# Nanobody replacements against a mycobacterial Lsr2 family protein

The target is an Lsr2 family protein from Mycobacteriaceae: MGKIVTIDYIDDLDGVPIDEKDVDTVEFSYRGEDYTLVLTTKNGAQFNKDIARYIKAAKKAKADEGRPARRPVRTRKAAEAKATPKRKVSARRARKVSGPERNQAIREWARANGHNVSERGRISTEIIAAYEAAN

The starting nanobody, numbered sequentially rather than by an antibody scheme, is: QVQLVESGGGLVQAGGTLKLSCAASGSDSSFNYMAWYRQAPGKQRELVASINSGGITYYADSVKGRFTISKDNAENTLYLRMNSLKPEDTAVYYCKAGIRLGLGSVGYWGQGTQVTVSS

The predicted pose of the binder on its target:
């Protein structure tokens, strides 16, 4: 049955299912590490409120400095150390084994099953996984 | 390949207790969450309880304090202990498990187990 597989969004803080239209994605860096949270609209709004005083202070510090010209040393070191050889190899090692015919089949399946998919470019990981699970 | 098989349903008198199980098989991938849904005749399927990989639980208001969700990671089995059952809890109960991919999760459903609570 074609409805056995779904694409779901789950709040990373409280585990509540989220309708796709209501997903709030929050990305932030803290002490040199990057984080991503998938949140309900409510929890996303609370995150914004909780961080607001720090964002305000950071914007004032940036304005006092005039035009920030560089990134933090840790961010630059991490990007510099990893950017040249691994980035391209990692992209090729990802599930990038596809001919044009397979990609077209995935798009046709996705449209037939009510998934949003672009006419060109990359097909989202979620859609590819749903296609493979159903086929 | 993922298969979810529910068991433990049945007929019970109001005020009674049941424990549902959901055995997951067919994948070595860790689920980022598992959940119980239910569907009464003529109604939409609704979330009853969920548990994420970090052990954080959620319960629908109608079952808080009466139902307990838990997961045995070694057996890859999800449980729902249902106490103080009411006739309104009568439904087919479905297990659901999700695997995180990108920002979303691919959700898999079981076939369901019937729970009937008589007055």
């Amino acid at each position: 049955m074609g409805k056995i597989v779904t694409i779901d969004y789950i709040d990373d803080l409280d585990g509540v299912p989220i309708d796709e239209k209501d997903v709030d994605t929050v990305e932030f860096s803290y002490r040199g590490e990057d984080y991503t949270l998938v949140l309900t609209t409510k929890n996303g709004a609370q995150f914004n409120k909780d961080i607001a005083r720090y964002i305000k202070a950071a914007k004032k510090a940036k304005a006092d400095e005039g035009r920030p010209a560089r990134r933090p040393v840790r961010t630059r070191k991490a990007a510099e150390a990893k950017a040249t050889p691994k980035r391209k190899v990692s992209a090729r090692r990802a599930r990038k084994v596809s001919g044009p015919e397979r990609n077209q089949a995935i798009r046709e399946w996705a449209r037939a099953n009510g998934h949003n998919v672009s006419e060109r470019g990359r097909i989202s990981t979620e859609i590819i996984a749903a296609y493979e699970a159903a086929n | 390949q993922v298969q979810l098989v529910e068991s433990g349903g049945g007929l019970v008198q109001a005020g009674g207790t049941l424990k549902l199980s959901c055995a997951a098989s067919g994948s070595d991938s860790s689920f980022n969450y598992m959940a119980w849904y239910r569907q009464a005749p003529g109604k939409q399927r609704e979330l009853v309880a969920s548990i994420n990989s970090g052990g954080i639980t959620y319960y629908a208001d109608s079952v808080k304090g009466r139902f307990t969700i838990s997961k045995d990671n070694a057996e890859n089995t999800l449980y729902l202990r249902m106490n103080s059952l009411k006739p309104e809890d009568t439904a087919v109960y479905y297990c659901k498990a999700g695997i995180r991919l990108g920002l979303g999760s691919v959700g898999y459903w079981g076939q369901g187990t019937q729970v009937t609570v008589s007055s």

All structures and binding effects described here come from computation, not from measurement.

## Y33→H

Binder Y33, in CDR1, hydrogen-bonds to target D8 and rests against I10. With Y33→H, the complex is predicted to stay about as stable as before, so the starting design remains the reference. H33 keeps the I10 contact but drops the hydrogen bond, suggesting that a ring covering I10 matters more than the bond.

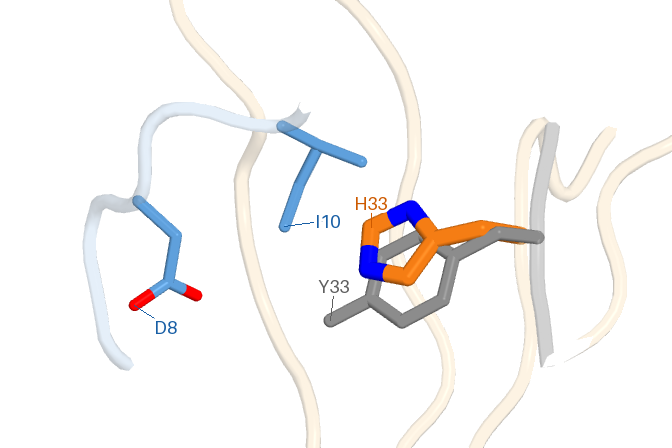
Y33→H beside target D8 and I10, with the old side chain gray, the new one orange and target residues blue. Each close-up shows one of several predicted models, with close polar atoms joined by dashes; the text counts only contacts that most of the models share.

## G102→F and S105→G

In the binder's CDR3, G102 has no stable contact, while S105 pairs its backbone with that of target D8. If both replacements are made, the binder is expected to bind worse, and the reference stands. The candidate cannot be placed reliably, so contacts offer no explanation. Glycine at 105 may loosen the paired backbone, or position 102 may need glycine's flexibility.

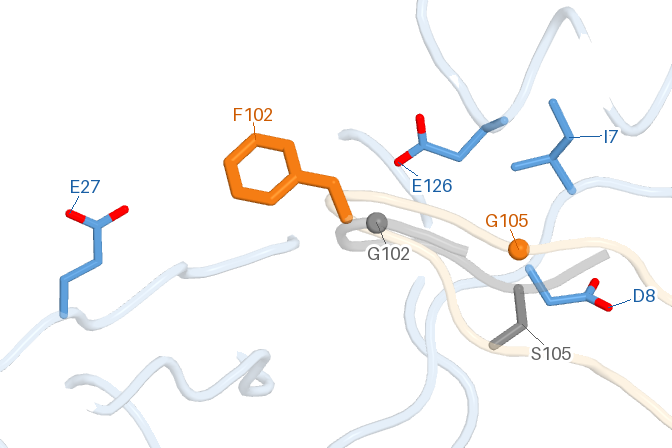
G102→F and S105→G laid onto the reference pose, near target I7, D8, E27 and E126.

## R100→I and Y108→F

Binder R100 forms a salt bridge with target D12, and Y108, also in CDR3, lies against target V5. The computed verdict on this candidate is detrimental, and it is set aside. No dependable binding geometry emerges. Isoleucine cannot form the salt bridge, a plausible cost, although loss of the Y108 hydroxyl may also contribute.

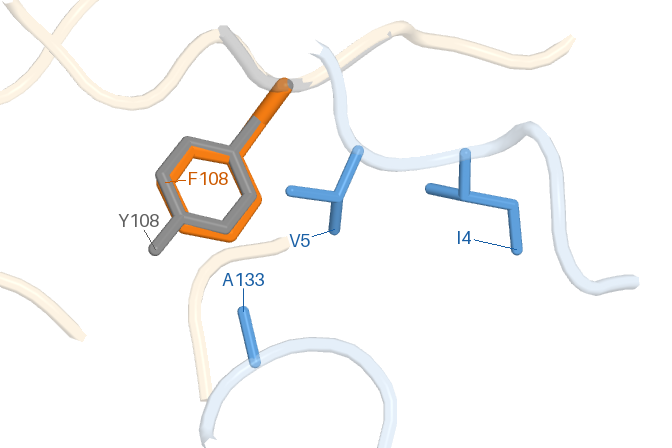
Y108→F laid onto the reference pose, near target I4, V5 and A133.

## Y58→K

Binder Y58, in CDR2, leans on target V16. As a result of Y58→K, predicted affinity is neither gained nor lost, and tyrosine stays. K58 still contacts V16, probably through its methylene groups, while binder framework residues Q1 and W109 pick up contacts with target K3 and T6. The aromatic ring appears dispensable here.

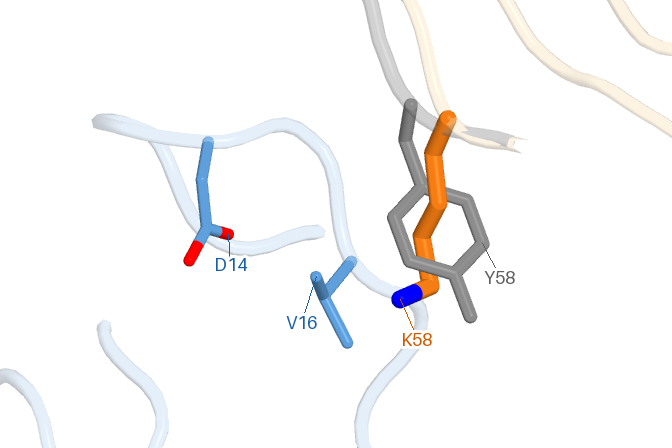
Y58→K with target D14 and V16.

## R100→T and V106→L

Binder R100 pairs with the charge of target D12, and V106 in CDR3 only grazes target V5, T6, E126 and A130. Predicted binding under these replacements is impaired, and neither is kept. The complex is too uncertain for contacts to be assigned. A second setback involving R100 points toward the salt bridge, without isolating it.

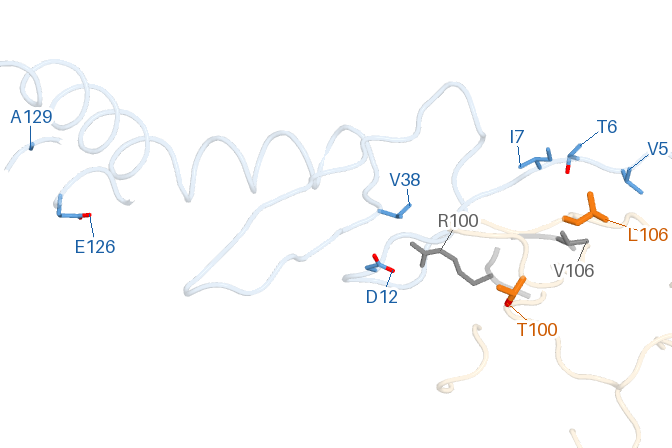
R100→T and V106→L with target V5, T6, D12, E126 and A129.

## N52→L

Binder N52, in CDR2, makes only marginal contact with target D12. Owing to N52→L, the modelled complex strengthens, and this candidate becomes the reference. L52 settles against target L13, D14 and G15. Although this loop is acidic, its leucine and backbone offer surface that a nonpolar side chain can bury, which probably accounts for the gain.

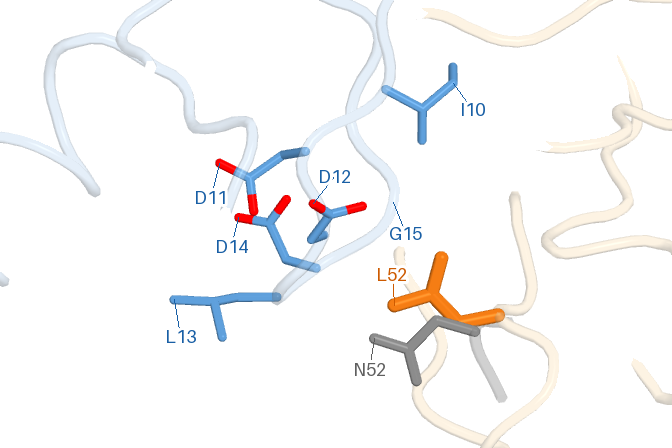
N52→L beside the target loop from I10 to G15.

## L52→K, I56→V, S105→G and G107→S

Binder L52 covers target L13 to G15, and I56 brushes L13 and D14. Binder S105 and G107 pair with the target backbone at D8 and T6. If all four replacements are made, the binder is predicted to bind worse, so the reference is unchanged. There is no reliable structure to interpret, but poorer loop packing and a more flexible CDR3 are both possible causes.

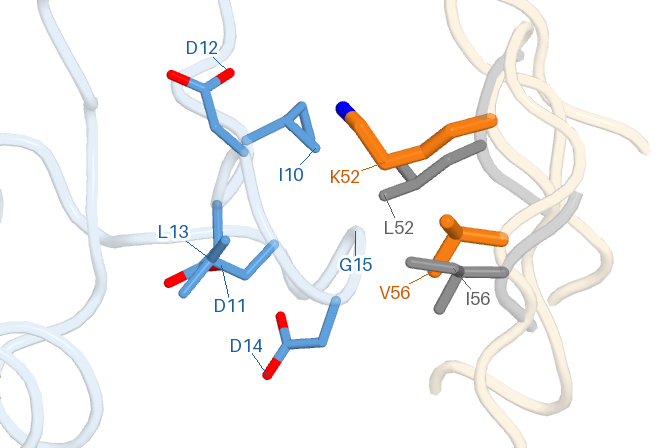
L52→K and I56→V beside target I10 to G15.

## Y33→L, I99→W, R100→H and S105→D

Binder Y33 contacts target D8 and I10, I99 has no regular partner, R100 bridges to target D12, and S105 pairs with the D8 backbone. The computed verdict is strongly detrimental, and the candidate is dropped. Its placement is unresolved. Removing a positive charge and adding a negative one near two target aspartates is likely unfavorable, though the other replacements may share the blame.

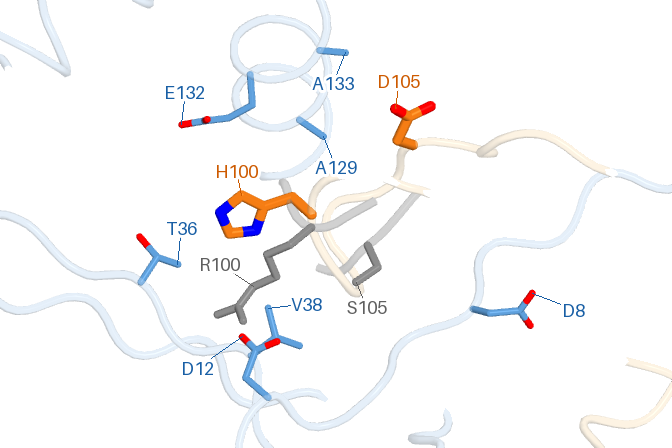
R100→H and S105→D with target residues including D8, D12 and E132.

## L101→V and V106→I

In the binder's CDR3, L101 lacks a lasting contact and V106 skims target V5, T6 and I7. As a result of the two replacements, predicted affinity is gained, and both enter the reference.

V101 meets target T125 and A129, while I106 fits against V5, A129 and A130. The binder also gains a backbone hydrogen bond from L103 to target E126, and contacts from Y108 to target A133 and from W109 to target T6. Together, the β-branched side chains appear to seat CDR3 between the target's strand and its alanine-rich helix.

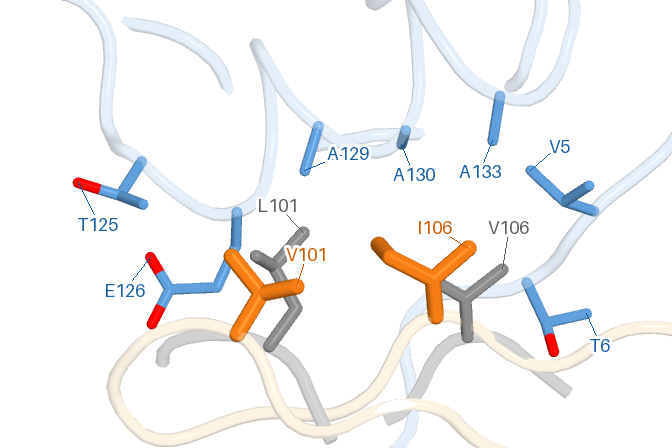
L101→V and V106→I with target V5, T125, E126, A129 and A130.

## S50→P and L52→I

In CDR2, binder S50 hydrogen-bonds to the backbone of target G15, and L52 rests on D14 and G15. Predicted binding under these replacements is preserved, and the reference is retained. P50 now presses against G15 and I52 against L13 and D14, while contacts with target T25 and T6 lapse elsewhere. Nonpolar packing may compensate for the missing hydrogen bond.

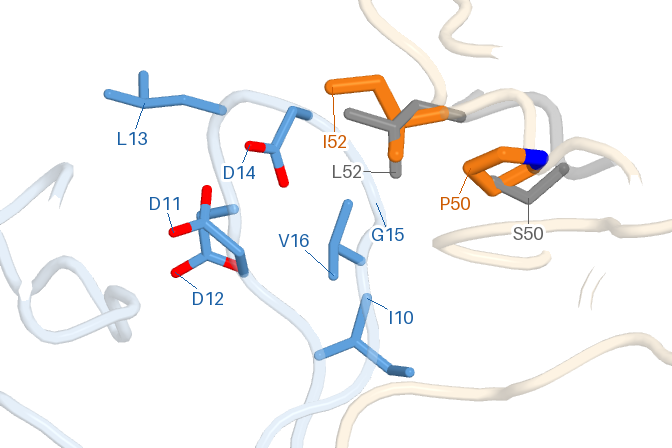
S50→P and L52→I beside target I10 to V16.

## V101→K and I106→S

Binder V101 and I106 together cover target V5, T125, A129 and A130. Owing to V101→K and I106→S, the modelled complex weakens, and neither is adopted. K101 finds no stable partner, and S106 only skirts target T6 to D8. The neighboring contacts that arrived with V101 and I106 also vanish, supporting the inference that this helix face prefers nonpolar partners.

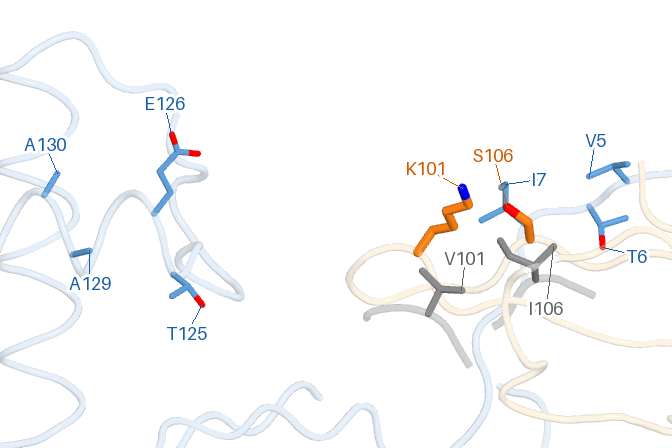
V101→K and I106→S with target V5 to I7, T125, A129 and A130.

## Y58→N and S105→N

Binder Y58 contacts target V16, and S105 holds target D8 through backbone pairing alone. The computed verdict is beneficial, making this candidate the reference. N105 preserves the pairing and adds hydrogen bonds to both the backbone and the side chain of D8. N58 sits only loosely by target D14 to V16. The added bonds are the likelier source of the gain, although the two replacements are not separated.

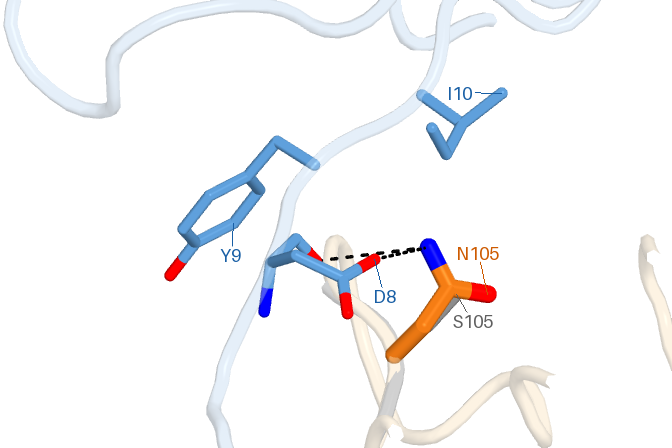
S105→N with target D8, Y9 and I10.

## L52→Q, K96→R, N105→R and Y108→R

Binder L52 lies on target D14 and G15, K96 and N105 both engage target D8, and Y108 touches target V5 and A133. As a result of these four replacements, much predicted affinity is lost, and the reference holds.

R96 and R105 form salt bridges with target D8 and D12, and R108 lies against target K3 and V5. However, Q52 hardly reaches the loop, the extra N105 bonds disappear, and binder Y33 and S50 lose their hydrogen bonds. Charge complementarity apparently cannot make up for a disturbed fit.

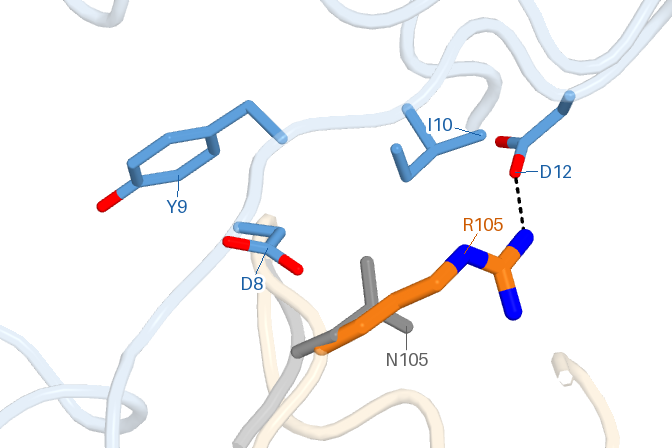
N105→R with target D8, Y9, I10 and D12.

## V101→D and G104→N

Binder V101 sits on target T125 and A129, and the G104 backbone hydrogen-bonds to target E126. Predicted binding under this pair is impaired, so it is not carried forward. N104 gains contacts with target I7 and Y9, including a hydrogen bond to Y9, but D101 puts a negative charge near E126. Binder L103 loses its bond to E126, and Y33 its hold on target D8. Repulsion at the helix plausibly outweighs the new contacts.

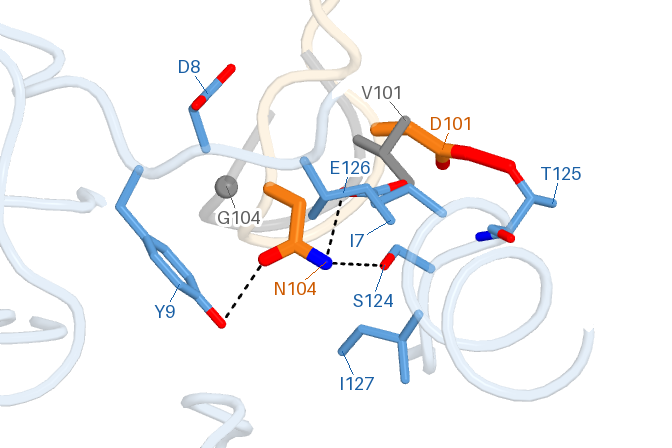
V101→D and G104→N with target I7, Y9, T125 and E126.

## Y33→A, N58→T, L103→V and G107→N

Binder Y33 engages target D8 and I10, and N58 lies loosely by target D14 to V16. Binder L103 contacts target T25, V38 and E126, while G107 pairs with target T6. If these replacements are made, the binder is expected to bind worse, and the reference stays.

T58 and N107 add hydrogen bonds to target D14 and D8, and V103 trades T25 for Y9. Yet A33 scarcely reaches I10, and binder S50 loses its bond to target G15. The missing ring is one possible cause.

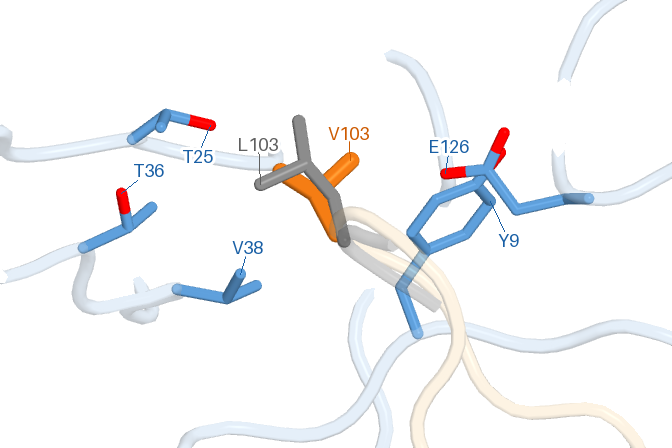
L103→V with target Y9, T25, T36, V38 and E126.

## Y33→A

Binder Y33, which covers target D8 and I10 and hydrogen-bonds to D8, is now replaced alone. Owing to Y33→A, the modelled complex weakens, and the candidate is discarded. A33 makes only a glancing contact with I10, and the bond from binder S50 to target G15 is again lost. Since histidine is tolerated here, lost bulk is a better explanation than the lost hydroxyl.

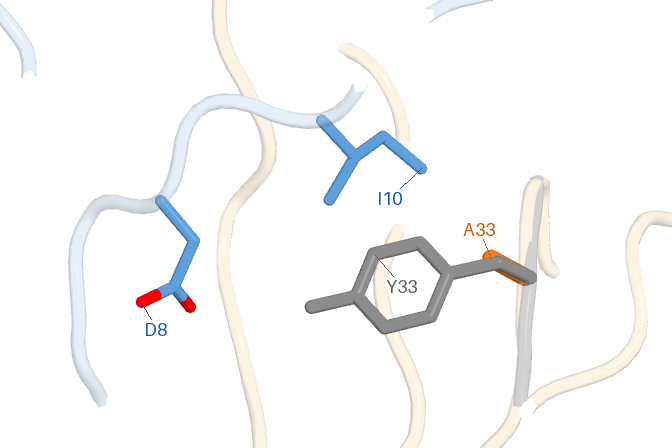
Y33→A with target D8 and I10.

## N32→H, Y33→A, G98→Y and L103→S

Binder N32 in CDR1 and G98 in CDR3 have no persistent contacts. Binder Y33 covers target D8 and I10, while L103 touches target T25 and V38 and bonds to E126 through its backbone. If all four replacements are made, the binder is predicted to bind better, and this candidate becomes the reference.

Y98 lies over D8 and I10, with A33 also contacting I10. H32 hydrogen-bonds to target D12, and S103 adds a side-chain bond to E126. The new tyrosine seems to take over the role of Y33 from another loop, which would explain why alanine is now tolerated. No single replacement can be credited.

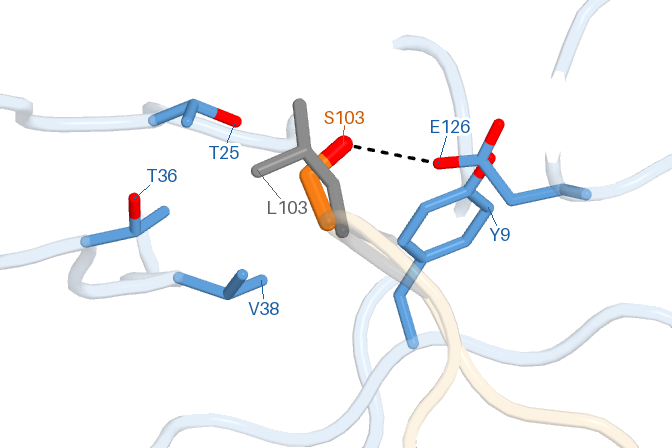
L103→S with target Y9, T25, T36, V38 and E126.

## S103→L and G107→P

Binder S103 hydrogen-bonds to target E126 through both backbone and side chain, and G107 pairs with the backbone of target T6. The computed verdict on this pair is inconsequential, and the reference is kept. L103 returns to target T25 and V38, while P107, which has no amide hydrogen to donate, rests against T6 and D8. Packing may offset the lost hydrogen bonds, or the two replacements may have opposing effects.

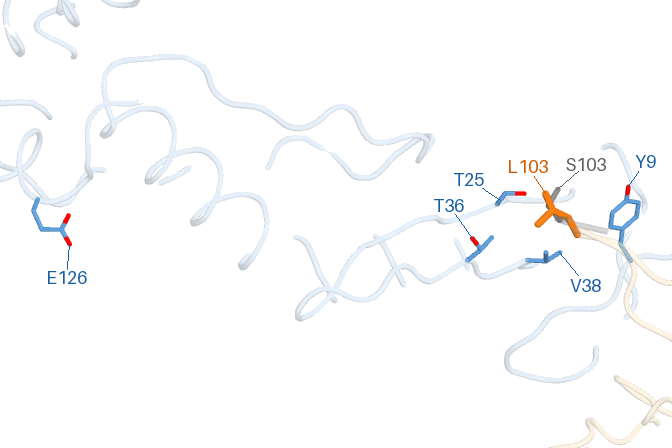
S103→L with target Y9, T25, T36, V38 and E126.

## The resulting design and the target's preferences

The best design carries N32→H, Y33→A, N52→L, Y58→N, G98→Y, L101→V, L103→S, S105→N and V106→I. It is predicted to bind far better than the starting nanobody, with moderate confidence in the modelled interface.

Its sequence is: QVQLVESGGGLVQAGGTLKLSCAASGSDSSFHAMAWYRQAPGKQRELVASILSGGITNYADSVKGRFTISKDNAENTLYLRMNSLKPEDTAVYYCKAYIRVGSGNIGYWGQGTQVTVSS

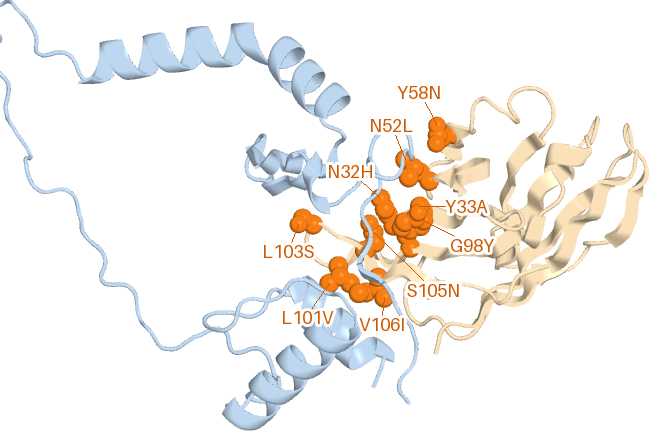
The whole final complex, with the target pale blue, the binder pale orange and side chains that differ from the start as orange spheres.

The predictions favor a CDR3 that runs along the target strand at T6 to D8, pairing through binder positions 105 and 107. Target D8 is the hub, receiving a salt bridge from binder K96 and hydrogen bonds from asparagine at 105. Nearby, target I10 favors cover from a ring, supplied by binder position 33 or 98.

On either side, the predictions favor aliphatic packing. Binder V101 and I106 suit the target helix at T125, A129 and A130, with I106 and Y108 also covering target V5. Leucine at binder position 52 suits the target loop around L13 and G15, and is the only gain traced to a single replacement. Polar partners serve the other acidic residues, with binder R100 and H32 at target D12 and binder S103 at target E126. Binder position 58 is permissive, and positions 50, 103 and 107 can exchange hydrogen bonds for packing in some combinations.

The predictions argue against removing the ring over target I10 without supplying another. Less directly, because the evidence comes from combined replacements, they disfavor losing binder R100, putting charged or polar side chains at 52, 101 or 106, and placing glycine or aspartate at 105. Crowding arginines around the target's acidic patch also fares poorly in the one combination modelled, even though salt bridges form.